Mutating a minibinder against a Legionella zinc metalloprotease

The starting design is an 87-residue minibinder that lays one strand along a strand of its target and rests a helix on a neighbouring hydrophobic patch. The target is a zinc metalloprotease from Legionella, or possibly one domain of it. All structures and binding changes described here are computed, and none has been checked by experiment.

Target sequence: MKKKCIEIDGISIEITRKAIKNLNMRIYPPDGFVRVSAPFGLNEHFIHQFLQSKKDWIKEKKLQLQQRTPVSKNKLVTGESFYILGKRYRLLILSRAEQAEIKTKKDELCIYINAQTTEQQKQSLLDQWCKLHMTEKLPELIEKWSIIIGVKAKEWRIRKMKTRWGSCNVRAKRICLNLRLIHTPSLCMEYVLVHELVHLLEPSHNKRFYALMNKFMPEWKHYKQLLDSSSFL

Starting binder sequence: MFELNISMKDVKKYHKKMWPLYKKIDSGFESKKERKKDSKELVNLYLDFLEVIGFNKKEVRKDEKLQKEFFKQLMEVFAVLEEEEKQ

This is the structural model for those sequences.
């Protein structure tokens, strides 16, 4: 697929020609990356004029995405709200002389740091804590849904992923869940888990895949919409 | 994620509605009264198309390029669609 980048008022827009029936413009969180997928037969000048005419809308939506507090770009300061599987925590940054660590106390997430702790190390500590917390929650959910769906993954992993909530390697029977799901409501995480497990029955997003999703999790569209409408990713 | 979509089904629908009016107006054979009526209908169809693809009436009124240049580009797209249908 040939990719072309154009610039309109300082906004970089990636345009890809595809064998599709519709022109689609998408603005992705967190930084507002703009991608256009266009049919082969659609006039390039038409596409450019459409984008020019929507430039203020594009600027507005990019700004909205940038003003949201994406999980990966939190300031990590005292008083900040963090959501862990739907539960709100108040962040507390506390100094001490020994090793850095994270503890929870009621509704507070306490990050203990020292004078040598960098912002990157603070974020790494948070990621590690989130991974451990998510690892504690997932085995029960994986067992539950594996029984309901009638499949078993050989392996599952938690990874910080940039563009998707999960993945399934069907040949390896390996599922991967995005670490950032820890900041979403618990049922959103369950939805992604079900989605990836269903790929062990149907690798493609076709009628059969969605029939299985409707069978196993009838409200799946609601949770997908919550994930799509937020800046969690 | 924010998304805008232009359906080629909609483009073809408005091609069939707008192209005959456009050619009739461009023919030079209409009376002044007929041309005024057909031009008003053509403008209304164009405004409807713009709303279908995500513009609102305030954006259209304020944007001279949208009124002139985008319309011109749309007619070029329609001309291509017309030639494809002849084949």

Binder residues F2, L4, I6 and M8 form backbone hydrogen bonds with target I27, M25, L23 and K21, respectively, while their side chains lie on largely nonpolar surface. From the binder's fourth helix, F70, Q73, L74 and V77 gather around target F46. A binder loop carrying G54 and F55 meets target K54. Each mutant is made from, and compared with, the best design so far, called the template.

Mutant 1. The M8F variant is predicted to bind the target worse. Binder M8, in the first helix, fits against target K21, P39 and L42, whereas the mutant cannot be placed reliably. A flexible methionine may suit this site better than a rigid ring. The template keeps M8.

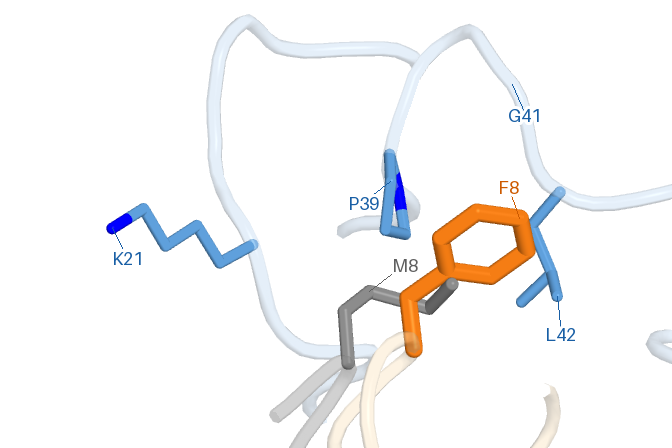
M8F beside target K21, P39 and L42, with the old side chain in gray, the new one in orange and target residues in blue. Each close-up shows one of several predicted models, with close polar atoms joined by dashes; some don't hold up in repeat predictions, and the text doesn't count them.

Mutant 2. Once F55W is made, the modelled interaction is undermined. Binder F55 lies on target F50, S53 and K54. No dependable complex emerges for the mutant, but the larger indole may crowd this loop site. The mutation is dropped.

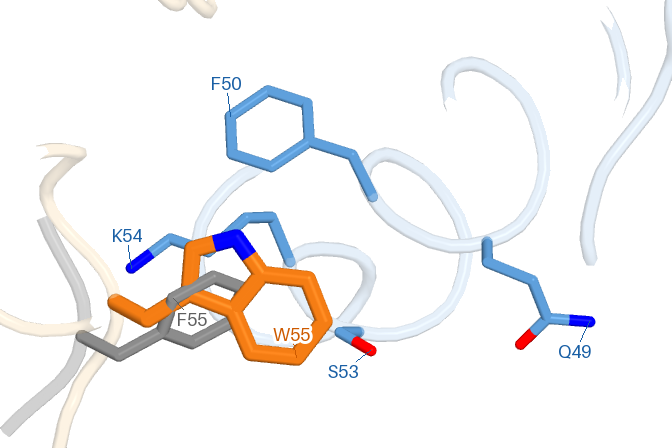
F55W laid onto the template's pose, near target Q49, F50, S53 and K54.

Mutant 3. Predicted binding after M8P, L66W, F70Y and V77L is far weaker. In the template, binder M8 and V77 share target L42, binder F70 covers target F46, Q49 and F50, and binder L66 grazes target S53. Proline lacks an amide hydrogen and could disturb the backbone pairing at position 8, but four mutations and an uncertain complex leave the cause open. None is carried forward.

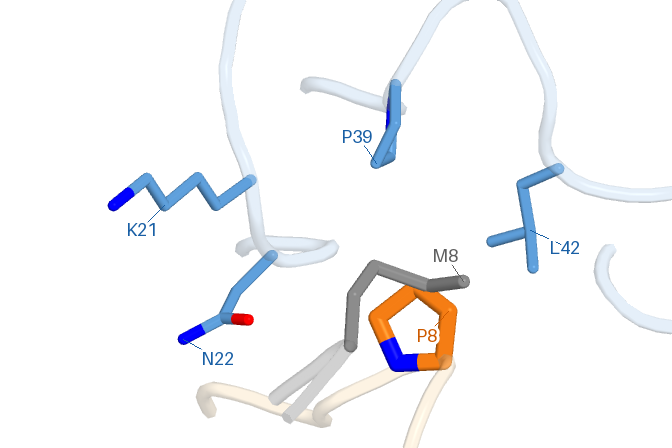
M8P with target K21, N22, P39 and L42.

Mutant 4. The variant carrying F2W, I6Y, S7A and F55Y is expected to bind far worse and is discarded. Binder F2 nestles among target W57, K61, Q64 and L65, binder I6 and F55 both meet target F50, and binder S7 has little contact. Enlarging three packed side chains together may overfill the interface, although no trustworthy pose is available to show it.

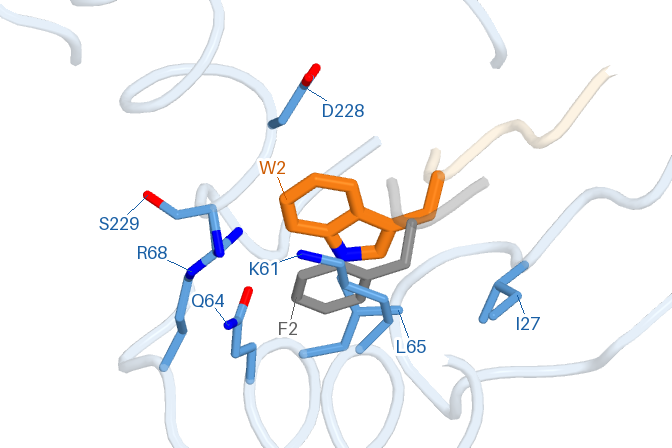
F2W among target I27, K61, Q64, L65 and R68.

Mutant 5. With G54N in place, the computed interaction is weakened. Binder G54 hydrogen-bonds through its backbone to target K54, while the mutant's contacts are uncertain. Glycine allows backbone angles that are harder for other residues, and the loop may depend on that freedom. G54 stays.

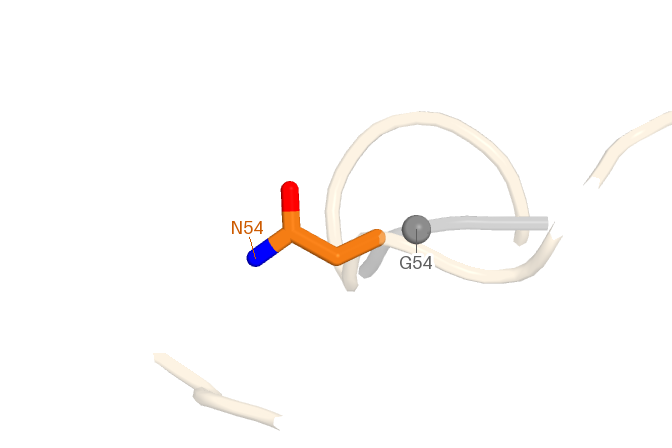
G54N laid onto the template's pose, with no target residue near enough to draw.

Mutant 6. Binding after I53V is predicted to be weaker. Binder I53, in the second helix, only brushes target F50, and the mutant has no well-defined placement. So light a contact hardly explains the result; the lost carbon may matter to the binder's own packing. I53 is retained.

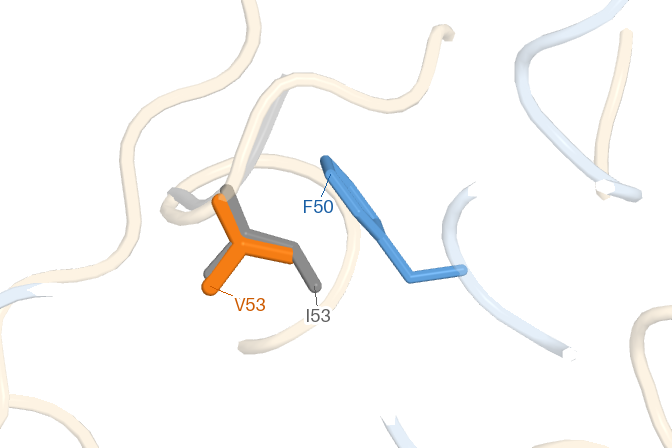
I53V laid onto the template's pose, next to target F50.

Mutant 7. The I6Y and E76I variant is predicted to bind far worse, and the template is unchanged. Binder I6 sits among target L23, F46 and F50, whereas binder E76, in the fourth helix, scarcely reaches target N43. The new contacts cannot be assigned. A bulky, hydroxyl-bearing ring in the nonpolar pocket is a plausible problem, but the two mutations are not separated.

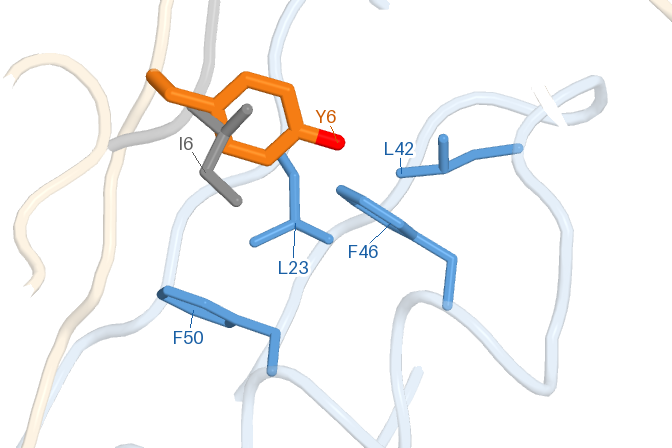
I6Y laid onto the template's pose, with target L23, L42, F46 and F50.

Mutant 8. Once G54R and E59S are made, the modelled interaction is weakened, and both are set aside. Binder G54 bonds to target K54, while binder E59, in the third helix, has no lasting target contact. The mutant's position is unresolved. Arginine might restrict the loop or be repelled by target K54, though a contribution from E59S cannot be excluded.

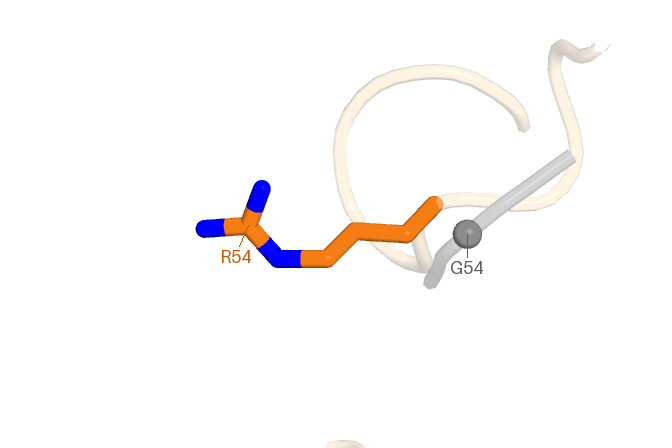
G54R, with no target residue close enough to be shown.

Mutant 9. Computed binding after I6S is far weaker, and no reliable complex is found. Serine is small and polar, so it presumably fits poorly in the space that isoleucine occupies between target L23, F46 and F50. This single mutation indicates that binder position 6 matters in its own right. I6 is kept.

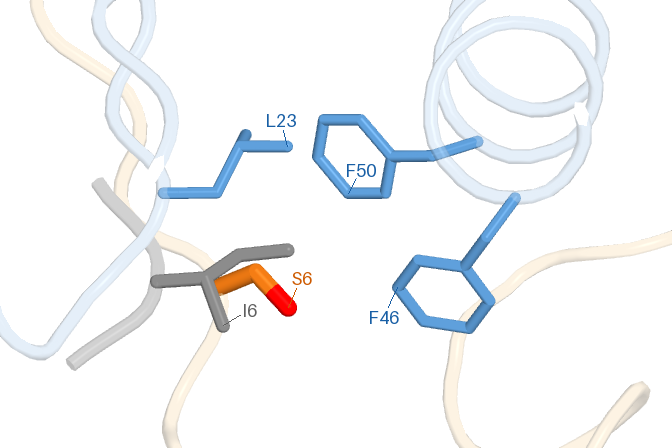
I6S facing target L23, F46 and F50.

Mutant 10. The V77L variant is predicted to bind the target better and becomes the template. Both valine and leucine reach from the binder's fourth helix to target L42 and F46. With the partners unchanged, the longer leucine probably fills the space against them more snugly. The same mutation was present in mutant 3, which illustrates how a useful change can be hidden by its companions.

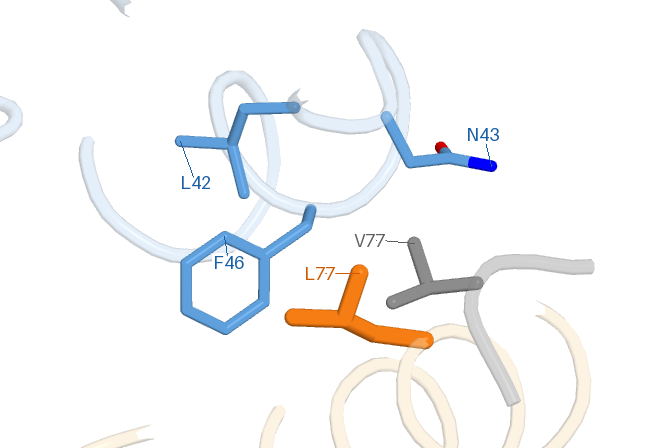
V77L against target L42, N43 and F46.

Mutant 11. Once N5K and E59P are made, the computed interaction is undermined. In the current template, binder N5 hydrogen-bonds to target N22, N24 and the backbone of L23, and binder E59 now forms a salt bridge with target K54. The mutant cannot be positioned with confidence. Lysine may be too long for the strand's hydrogen bonds, while proline removes a charge and may distort the third helix. Neither is kept.

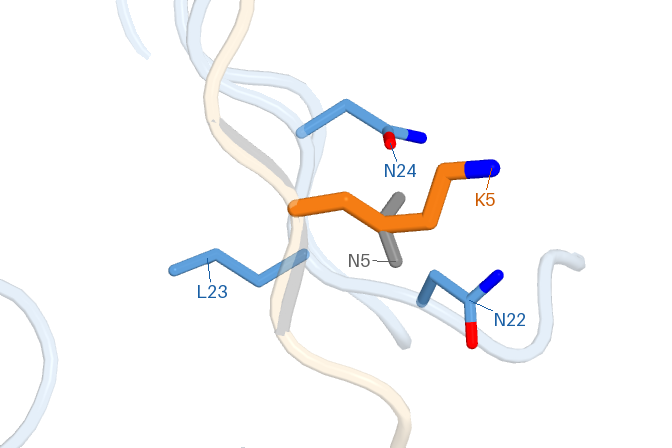
N5K beside target N22, L23 and N24.

Mutant 12. Binding after M1I and F55Y is expected to be weaker, so the template stands. At the binder's N-terminus, isoleucine keeps methionine's contacts with target R26 and Y28 and adds P29. Binder Y55 hydrogen-bonds to target S53 and still touches K54, but gives up phenylalanine's contact with F50. Binder M8 also gains contact with target P39. These mixed changes do not clearly explain the result.

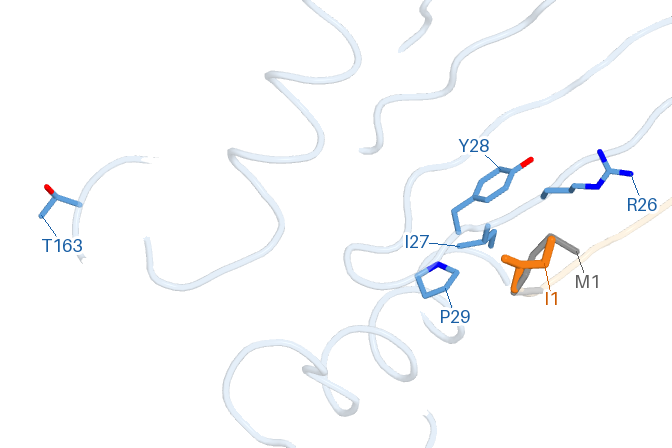
M1I near target R26, I27, Y28 and P29.

Mutant 13. The L77Y variant is predicted to bind worse, and L77 remains. Tyrosine keeps leucine's contacts with target L42 and F46 and also reaches N43. Elsewhere, binder L4 loses its packing against target W57, and hydrogen bonds from binder N5 to target L23 and from binder M8 to target N22 disappear. The large ring may shift the binder at the strand's expense.

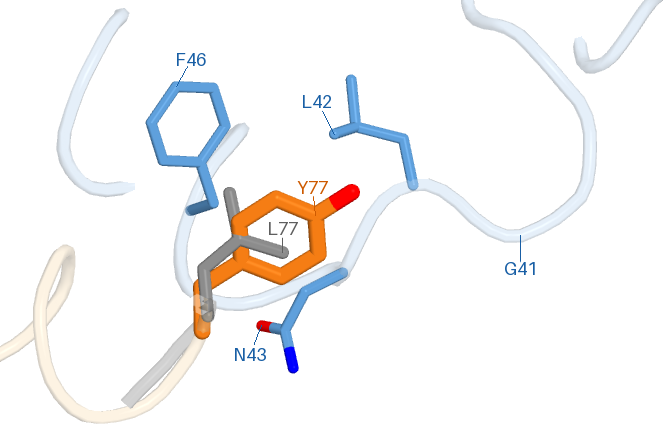
L77Y with target G41, L42, N43 and F46, the old binder laid onto the new pose.

Mutant 14. Once F55N and F70K are made, the modelled interaction is greatly strengthened, and this mutant becomes the template. The two binder phenylalanines together covered target F46, Q49, F50, S53 and K54. Now binder N55 hydrogen-bonds to target K54, and binder K70 to the backbone of target S53. Binder M8 and V11 take up packing against target F46, and binder E3 gains a hydrogen bond to target N24. In exchange, binder N5 loses its bond to target L23, and binder M8 its contacts with target K21 and N22. Removing the rings may let the binder settle into a better fit, but neither mutation can be credited alone.

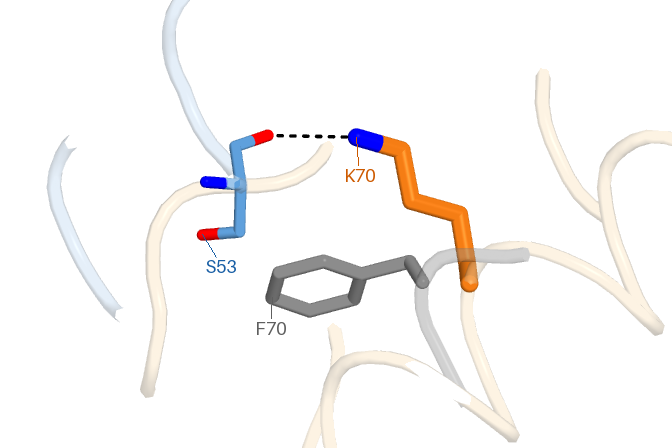
F70K next to target S53, the old binder laid onto the new pose.

Mutant 15. Predicted binding after M1K and Q73K is weaker, and both are dropped. Binder M1 lies on target R26 and Y28; lysine keeps the Y28 contact but brings a positive charge close to R26. Binder Q73 rests against target S53, which K73 only skims, and binder F2 loses contact with target W57. Charge repulsion and looser packing may both contribute.

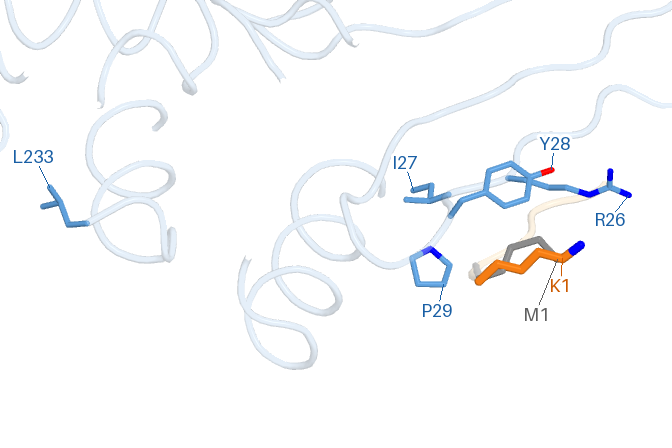
M1K beside target R26, I27, Y28 and P29.

Mutant 16. The variant carrying S7A, K12R, H15Y and V80T is expected to bind better, and all four enter the template. Binder position 7 grazes target N22 before and after. In the binder's first helix, R12 just reaches target L42, while position 15 remains without a stable contact. In the fourth, T80 keeps valine's contacts with target H45 and F46 and adds Q49, perhaps because threonine suits this partly polar edge. Binder E83 gains a hydrogen bond to target H45, and binder E84 one to the backbone of target N43. Which mutation is responsible is unknown.

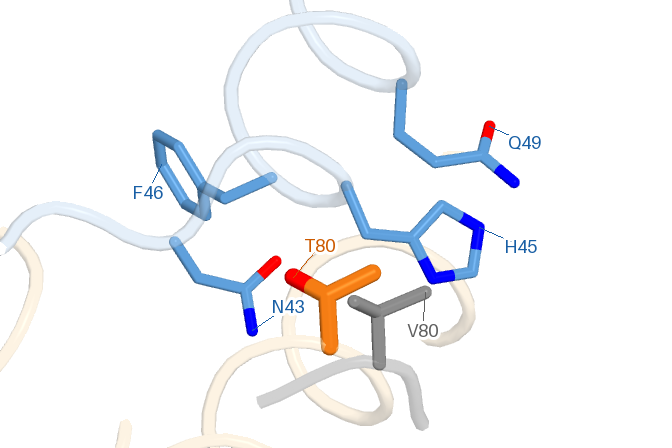
V80T among target N43, H45, F46 and Q49.

Mutant 17. Once I6M, R12K, K70Q and E83K are made, the computed interaction is severely undermined, and the mutant is discarded. In the template, binder I6 meets target F50, binder R12 brushes target L42, and binder K70 and E83 hydrogen-bond to target S53 and H45, respectively. Losing a branched strand residue or disturbing either bond could be costly, but without a dependable complex the cause stays open.

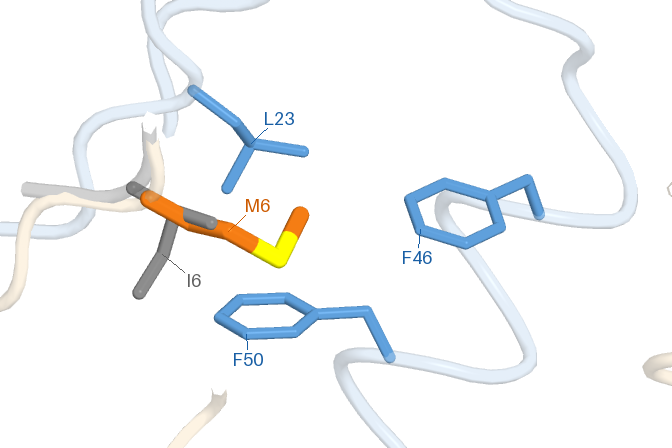
I6M facing target L23, F46 and F50.

Mutant 18. Binding after N5Y, M8Y, E83Y and E84T is predicted to be far weaker, and none is retained. Binder N5, E83 and E84 hydrogen-bond to target N24, H45 and N43, respectively, and binder M8 fits among target L23, L42 and F46. The new contacts are undetermined. A ring at position 8 was already unfavourable in mutant 1, and altering three hydrogen-bonding residues may add to the cost.

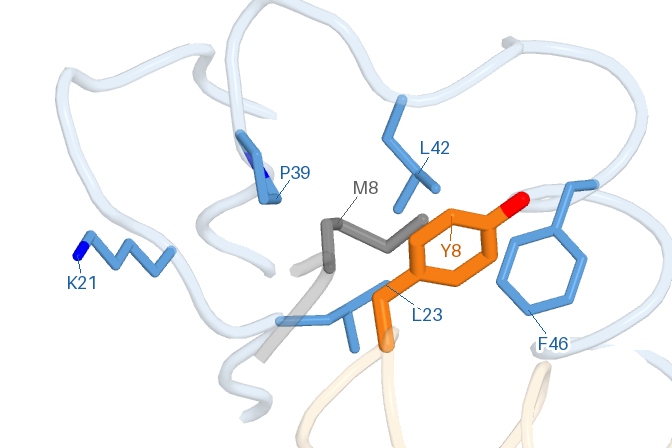
M8Y with target K21, L23, P39, L42 and F46.

The best design overall is mutant 16, which is predicted to bind far better than the start and has a confidently modelled interface. It carries S7A, K12R, H15Y, F55N, F70K, V77L and V80T.

Final binder sequence: MFELNIAMKDVRKYYKKMWPLYKKIDSGFESKKERKKDSKELVNLYLDFLEVIGNNKKEVRKDEKLQKEKFKQLMELFATLEEEEKQ

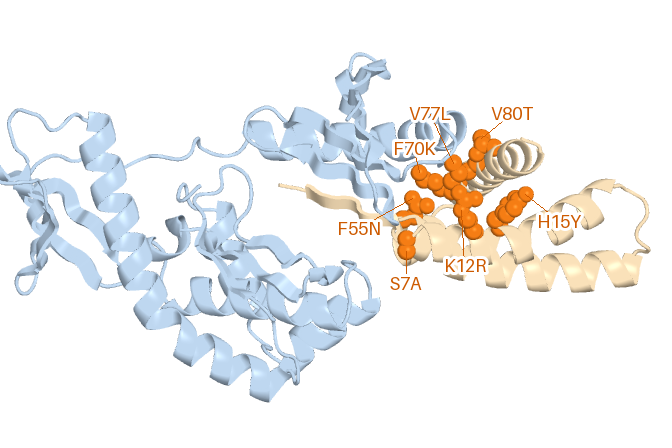
The final complex, with the target in pale blue, the binder in pale orange and the side chains that differ from the start as orange spheres.

Against this target, the predictions favor a binder strand paired with target L23, M25 and I27. Its nonpolar F2, L4 and I6 lie along the surface formed by target L65, W57 and F50, while its polar E3 and N5 engage target R26 and N24. Around target F46 they favor nonaromatic, hydrophobic binder side chains: M8, V11, L81 and L77, where leucine does better than valine or tyrosine. At the rim they favor hydrogen bonds, from binder N55 and K70 to target K54 and S53, and from binder E83 and E84 to target H45 and N43, although these arose in combinations.

The predictions argue against replacing binder I6 or G54, shortening I53, or placing a ring at position 8 or 77 or tryptophan at 55. Less certainly, they also disfavor a positive charge beside target R26.